User: My target is dTDP-4-dehydrorhamnose 3,5-epimerase from Shigella flexneri. Where does my 93-residue minibinder sit on it?

Target sequence: MNVIKTEIPDVLIFEPKVFGDERGFFMESFNQKVFEEAVGRKVEFVQDNHSKSTKGVLRGLHYQLEPYAQGKLVRCVVGEVFDVAVDIRKSSPTFGKWVGVNLSAENKRQLWIPEGFAHGFCVLSDEAEFVYKTNNFYSKMQERGILWSDKSINIEWPVQNPLLSDKDINGQKFVDADYFI

Starting binder: QRPRNPAPELILRMLEAMLEMAKNGSKDSSAVDALFEQIIALEGLTASELLSIMHDEEQEFLEANKDSATEEELKAVKSQMFDAAMDLNEELN

Structure prediction before any mutation:
Amino acid sequence: MNVIKTEIPDVLIFEPKVFGDERGFFMESFNQKVFEEAVGRKVEFVQDNHSKSTKGVLRGLHYQLEPYAQGKLVRCVVGEVFDVAVDIRKSSPTFGKWVGVNLSAENKRQLWIPEGFAHGFCVLSDEAEFVYKTNNFYSKMQERGILWSDKSINIEWPVQNPLLSDKDINGQKFVDADYFI
Amino acid sequence: QRPRNPAPELILRMLEAMLEMAKNGSKDSSAVDALFEQIIALEGLTASELLSIMHDEEQEFLEANKDSATEEELKAVKSQMFDAAMDLNEELN
Repeated sequence: MNVIKTEIPDVLIFEPKVFGDERGFFMESFNQKVFEEAVGRKVEFVQDNHSKSTKGVLRGLHYQLEPYAQGKLVRCVVGEVFDVAVDIRKSSPTFGKWVGVNLSAENKRQLWIPEGFAHGFCVLSDEAEFVYKTNNFYSKMQERGILWSDKSINIEWPVQNPLLSDKDINGQKFVDADYFI
Repeated sequence: QRPRNPAPELILRMLEAMLEMAKNGSKDSSAVDALFEQIIALEGLTASELLSIMHDEEQEFLEANKDSATEEELKAVKSQMFDAAMDLNEELN
């Protein structure tokens, strides 16, 4: 496993080491000890989610407040997405900053998005299958959304006219959002 | 101070044996199998650590032999390493 720091140090890229030939490939896609050593703390994943979305779909920016705050280990197993984490920890030196990473079936990259970050992605391929682990359960009462096109965050999405849910169209402005400390 | 980790050297020897099999058109895997047994028997290394070393040694070996071995020979080494990685995972996990 190769571990790559992003511009926001707590947001990590995980690159599996891949064996393969014309028959296919083998990789250790997750190892609990390797992951926790890289993150520097215990992280217990309790739920896996799998979704499929079509080209130009944008989902986000999503997070959950305490006590249901979620860390997410995300990857794309079919196609390609542009994946974004936004630092919403008010005391952080990178508060309001974001990182974006291409995740694809081809590059096999994974992104660690800790608690205290808002998450979103947009689909670059004709379709994408997105898989992620979370270390906490879904809470409707604690879920929050920040507007994907928020001008103070100013994410450089590689799509101009994304396909969005009604909820994601109506996300909160960053300046009005509920932050982490 | 701990002794040098023997895994990189044993894995390199296994890669050399795999390339020799490919060059000779041999189906006799006895040298490869004996080295594989020594590798998985190493103490103080996890399956993840062995797979990581195997990957890195393979990449270096393929690069070092790109001009001295044929493409077919190097593909045969990759296929044997793919099989070895799956076997190691089954034996240790």

Expert: The site centres on the target's stretch from Lys17 to Glu28, where two strands present Phe19 and Phe26 among charged neighbours. Every structure and mutation effect here is inferred by computation, not measured.

The binder uses helices 3 and 4. Its Leu51, Phe82 and Ala85 touch both target rings, Met54 and His55 lie against Phe19, and Met86 and Asn89 against Phe26. Around them, binder Ser48 hydrogen-bonds to target Glu28 and Asn31, Ser52 to Lys17, and Ser79 to Asp21. Binder Asp56 and Asp83 form salt bridges with target Lys17 and Arg23, respectively.

User: Compare each variant with the parent sequence, meaning the best binder so far. Should I expect F82M to leave binding intact, or change it?

Expert: Change it, for the worse, by prediction. On helix 4, binder Phe82 spans target Phe19 to Asp21 and Arg23 to Phe26. Methionine loses Asp21, Arg23 and Phe26, although binder Ser79 gains a hydrogen bond to Arg23. A slim, flexible chain probably covers this surface less well than a broad ring. Phe82 stays.

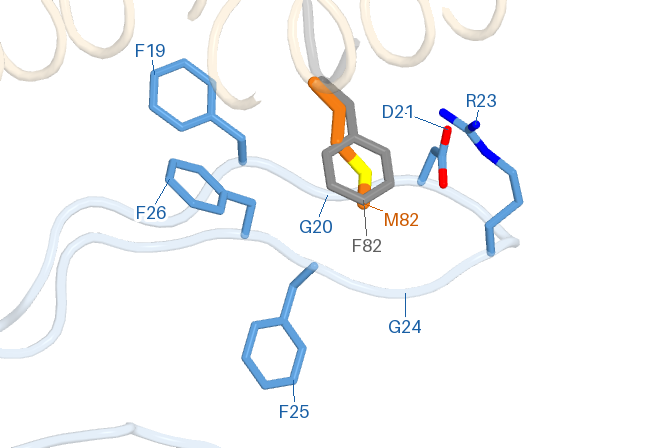
F82M, with the old side chain gray, the new one orange, and target residues including Phe19 and Phe26 blue. Dashes in these pictures mark polar contacts in a single prediction; the text follows the consensus of the predictions, so the two can differ.

User: Is the variant with P8E, E43D and F82L predicted to be the better binder?

Expert: No, it is predicted comparable, so the parent sequence stands. Binder positions 8, in helix 1, and 43, in a loop, have no stable target contact before or after. Leu82 keeps target Phe19, Gly20, Phe25 and Phe26 but gives up Asp21, Arg23 and Gly24. Binder Lys75 gains a salt bridge to target Glu22, and Ser79 a backbone hydrogen bond to Arg23. Reaching both target rings may make leucine tolerable, though its effect is not isolated.

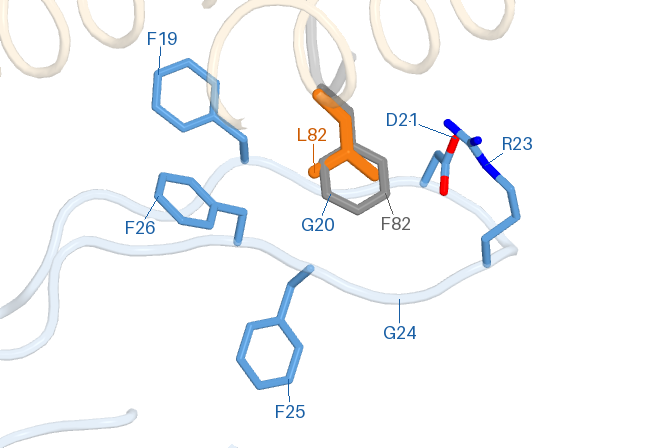
F82L beside target Phe19, Gly20, Phe25 and Phe26.

User: Verdict on P6R with F82I?

Expert: Predicted detrimental, and neither is kept. Binder position 6, in helix 1, makes no lasting target contact either way. Ile82 reaches only target Phe19, Gly20 and Asp21, while binder Ser79 adds a backbone hydrogen bond to target Arg23. Isoleucine branches close to the backbone and may be the wrong shape to reach Phe26, but P6R could also contribute.

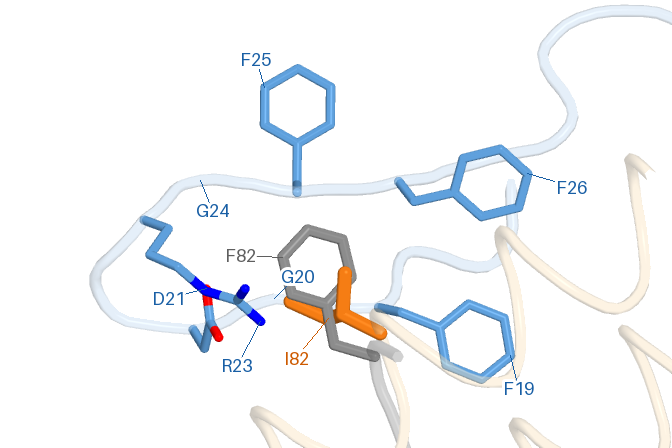
F82I beside target Phe19, Gly20, Asp21 and Phe26.

User: Evaluate the effect of F82M with D83Y on affinity.

Expert: Predicted affinity decreases, so both are dropped. Binder Met82 again covers less of the strands, and neighbouring Tyr83, being uncharged, loses the salt bridge to target Arg23 with no stable replacement. Hydrogen bonds from binder Ser48 to target Asn31 and Ser79 to Asp21 also disappear. Since F82M alone is unfavourable, the cost of D83Y is unclear.

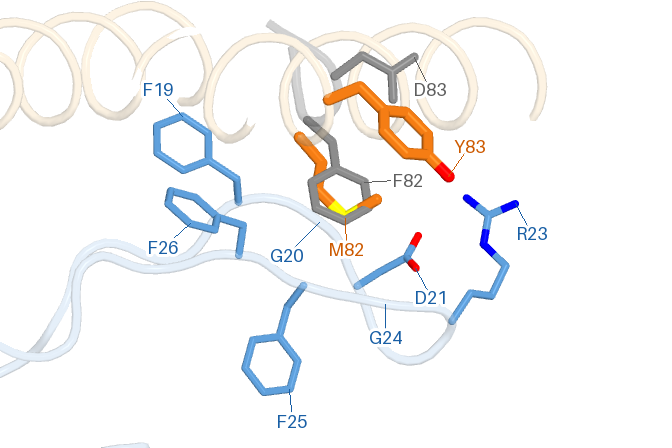
F82M and D83Y with target Phe19, Arg23 and Phe26.

User: How do H55L and M86F alter the way the binder recognises the target?

Expert: Predicted recognition worsens greatly, and neither is retained. In the parent sequence, His55 on helix 3 rests against target Lys17, Val18 and Phe19, and Met86 on helix 4 against Phe26. Leucine removes a polar ring and phenylalanine adds rigid bulk, but the variant cannot be placed reliably on the target, so its contacts are unknown.

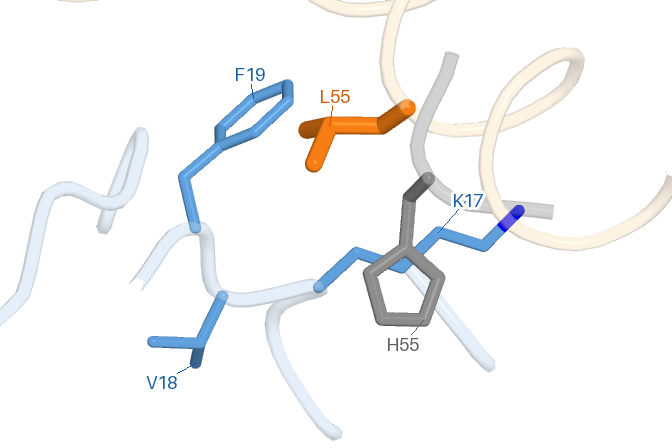
H55L with target Lys17, Val18 and Phe19.

User: Should I be worried about binding with S52D and E58M?

Expert: No, they are predicted to enhance it. Both lie on helix 3. Binder Asp52 trades serine's hydrogen bond to target Lys17 for one to the Met1 backbone, while still lying against Lys17. Where Glu58 only grazes target Phe19, Met58 settles onto it, plausibly because a nonpolar chain suits that ring better than a carboxylate. Binder His55 also gains a hydrogen bond to the target's Val18 backbone. Either mutation could be responsible, and both enter the parent sequence.

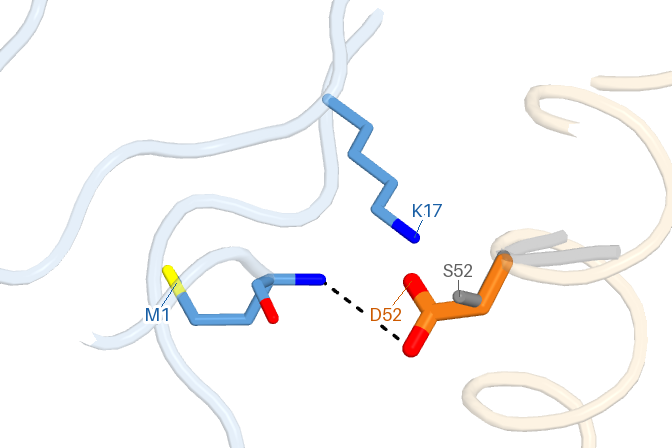
S52D with target Met1 and Lys17.

User: Should I expect P8E alone to leave binding intact, or change it?

Expert: Change it, slightly for the better, in the prediction. Neither residue at binder position 8 holds a target contact, so the interface offers no explanation. Glutamate may suit helix 1 better than proline does. P8E is carried forward.

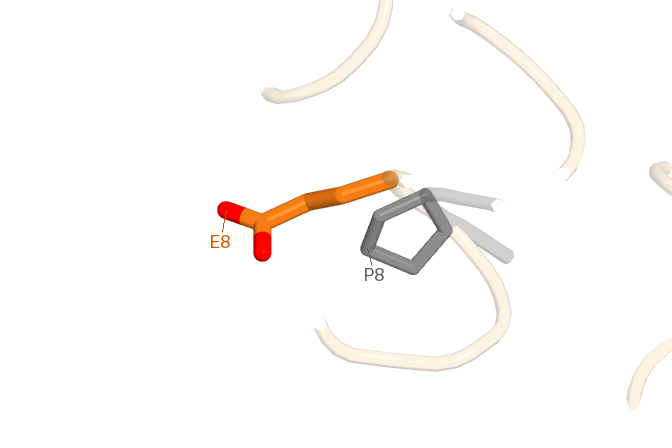
P8E, with no target residue near enough to draw.

User: Is the variant with A34E and E73Q predicted to bind better?

Expert: No, it is predicted about equal, and neither is adopted. Binder positions 34, in helix 2, and 73, in helix 4, do not engage the target in either form. A salt bridge appears between binder Asp52 and target Lys17 without evident benefit.

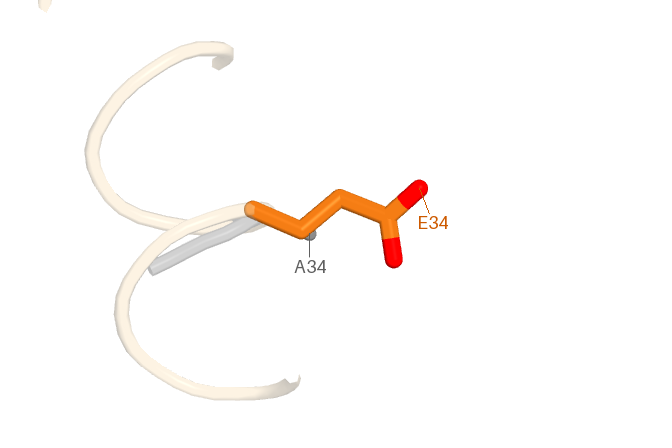
A34E, with no target residue close enough to show.

User: Verdict on R13E, L45K and F61V?

Expert: Predicted slightly beneficial, so all three join the parent sequence. They sit in the binder's helix 1, a loop and helix 3, respectively, and none touches the target consistently before or after. The contacts do not explain the gain, and no single mutation can be credited.

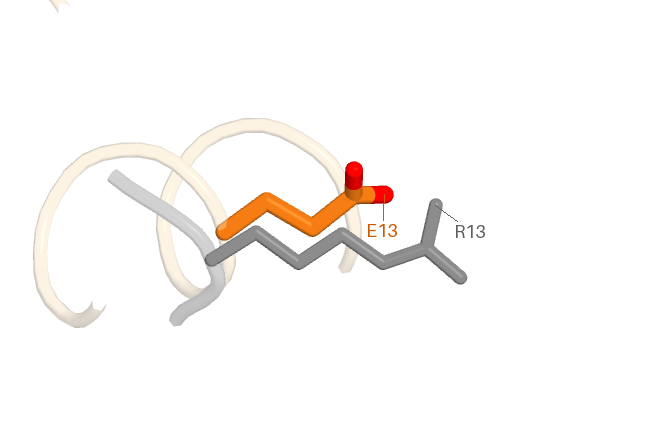
R13E, with no target residue within drawing range.

User: Evaluate the effect of S48Q with H55S on affinity.

Expert: Predicted affinity falls sharply, so the parent sequence stays. On helix 3, the longer Gln48 touches target Val34 instead of hydrogen-bonding to Glu28 and Asn31. Ser55 still meets target Lys17 and Phe19 but loses Val18, backbone hydrogen bond included. Binder Ser79 and Met81 also stop resting against target Asp21 and Phe19, respectively, though Asp52 gains a salt bridge to Lys17. Both replacements are polar, suggesting that reach and geometry matter too.

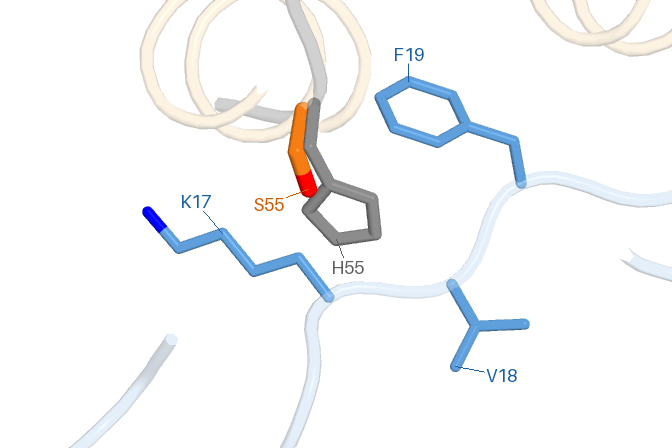
H55S with target Lys17, Val18 and Phe19.

User: How do L51H, D56K and A85L alter recognition?

Expert: Modelled recognition becomes far worse, and none is kept. On helix 3, His51 keeps target Phe26 but exchanges Phe19 for Glu28. Lys56 loses the salt bridge to target Lys17, whose charge it now shares, although binder Asp52 forms one. On helix 4, Leu85 touches the same rings as alanine and may crowd them. Binder His55 also loses target Val18, and Ser48 its bond to Asn31. Polarity, charge reversal and bulk could each contribute.

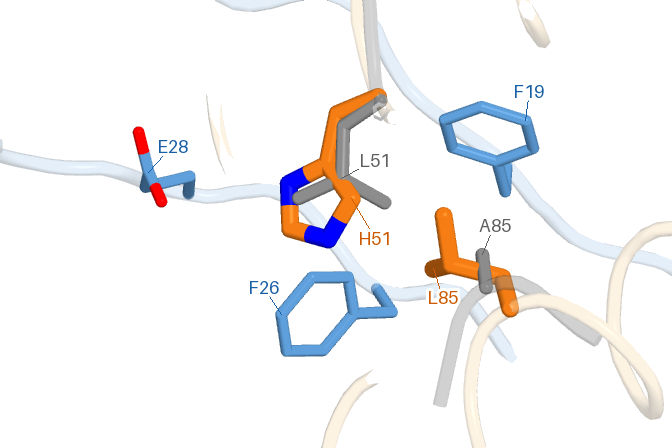
L51H and A85L with target Phe19, Phe26 and Glu28.

User: Should I be worried about binding with M86F alone?

Expert: Yes, binding is predicted to worsen, so Met86 stays. Either side chain lies against target Phe26, but in the variant binder His55 no longer nestles against target Val18. New salt bridges from binder Asp52 and Lys75 to target Lys17 and Glu22 do not compensate. Flexible methionine may fit here more easily than a rigid ring.

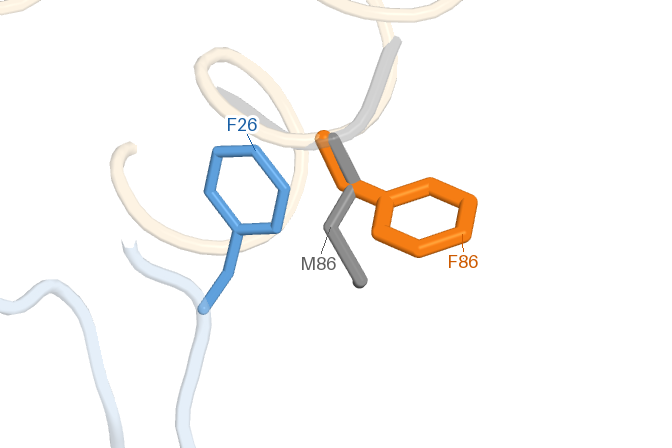
M86F beside target Phe26.

User: Should I expect M58S, F82I and D83Y to leave binding intact, or change it?

Expert: Expect a large change for the worse, so all are discarded. Short Ser58 loses target Phe19, Ile82 loses the stretch from Arg23 to Phe26, and Tyr83 merely brushes Arg23 in place of a salt bridge. Binder His55 lets go of target Val18 and Ser79 sits less closely on Asp21, while Leu51 picks up Glu28. Thinner coverage of both target rings is a likely cause.

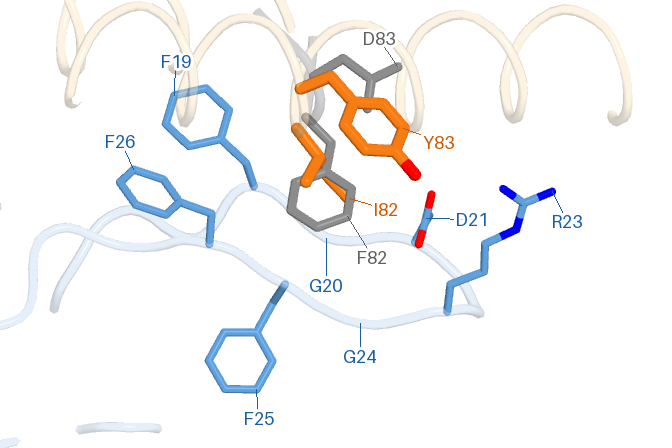
F82I and D83Y with target Phe19, Arg23 and Phe26.

User: Is the variant with K78Y and S79W predicted to be the better binder?

Expert: No, it is predicted far worse, and the parent sequence stands. On helix 4, the original Lys78 only skims target Gly20, while Ser79 sits against Asp21 and hydrogen-bonds to it. Large aromatics may not fit there, but the variant has no dependable modelled placement to confirm that.

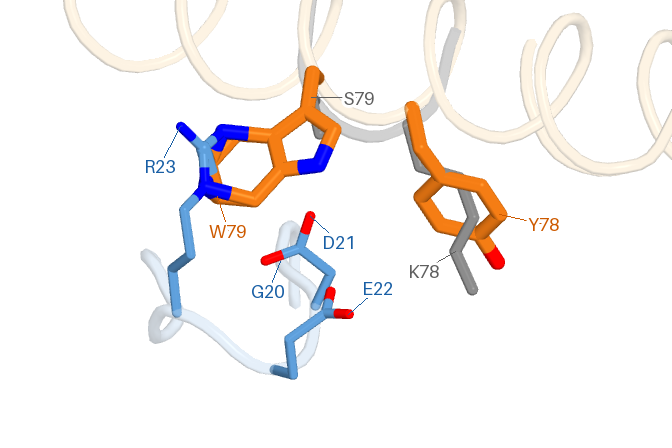
S79W and K78Y with target Gly20, Asp21, Glu22 and Arg23.

User: Verdict on H55I?

Expert: Predicted strongly detrimental, so His55 stays. Isoleucine still touches target Lys17 and Phe19 but loses Val18, and its side chain cannot hydrogen-bond. Binder Met58 also leaves target Phe19, Ser48 loses its bond to Asn31, and Ser79 its close fit on Asp21. With the leucine and serine variants, this suggests that histidine's combination of ring shape and hydrogen bonding helps seat the binder.

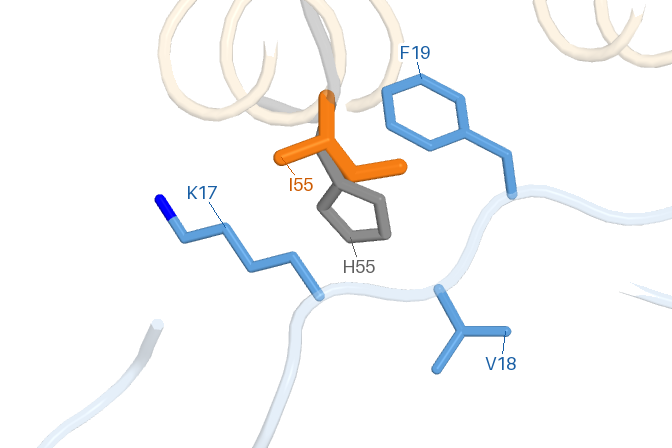
H55I with target Lys17, Val18 and Phe19.

User: Which design is best overall?

Expert: The one carrying P8E, R13E, L45K, S52D, E58M and F61V. It is predicted to bind far better than the start, with a confidently modelled interface.

Final binder: QRPRNPAEELILEMLEAMLEMAKNGSKDSSAVDALFEQIIALEGKTASELLDIMHDEMQEVLEANKDSATEEELKAVKSQMFDAAMDLNEELN

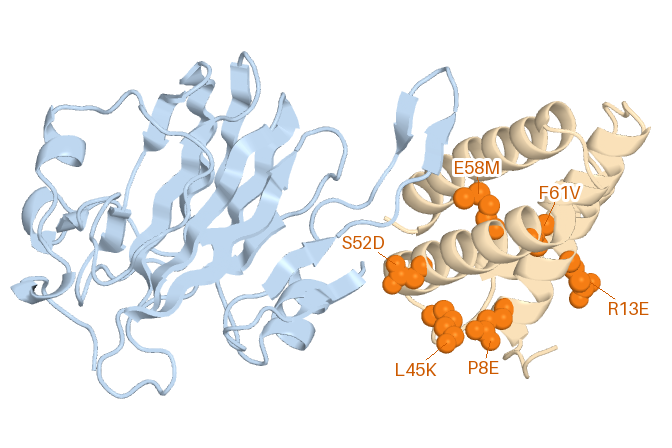
The final complex, with the target pale blue, the binder pale orange and side chains that differ from the start as orange spheres.

User: What does this target want from a binder?

Expert: The predictions favour mostly nonpolar coverage of target Phe19 and Phe26, supplied by binder Leu51, Met54, Met58, Met81, Phe82, Ala85, Met86 and Asn89. Position 82 does best reaching both rings, as phenylalanine and leucine do, and position 86 prefers methionine to phenylalanine.

Around that core, they favour histidine at 55 for the target's Val18 backbone, small hydrogen-bonding serines at 48 and 79, and aspartates at 52, 56 and 83 facing target Met1, Lys17 and Arg23.

They argue against isoleucine at 55 and methionine at 82. Less certainly, because these mutations come in combinations, they also disfavour leucine or serine at 55, isoleucine at 82, glutamine at 48, polar residues at 51 and 58, positive charge at 56, and added bulk at 78, 79, 83 and 85.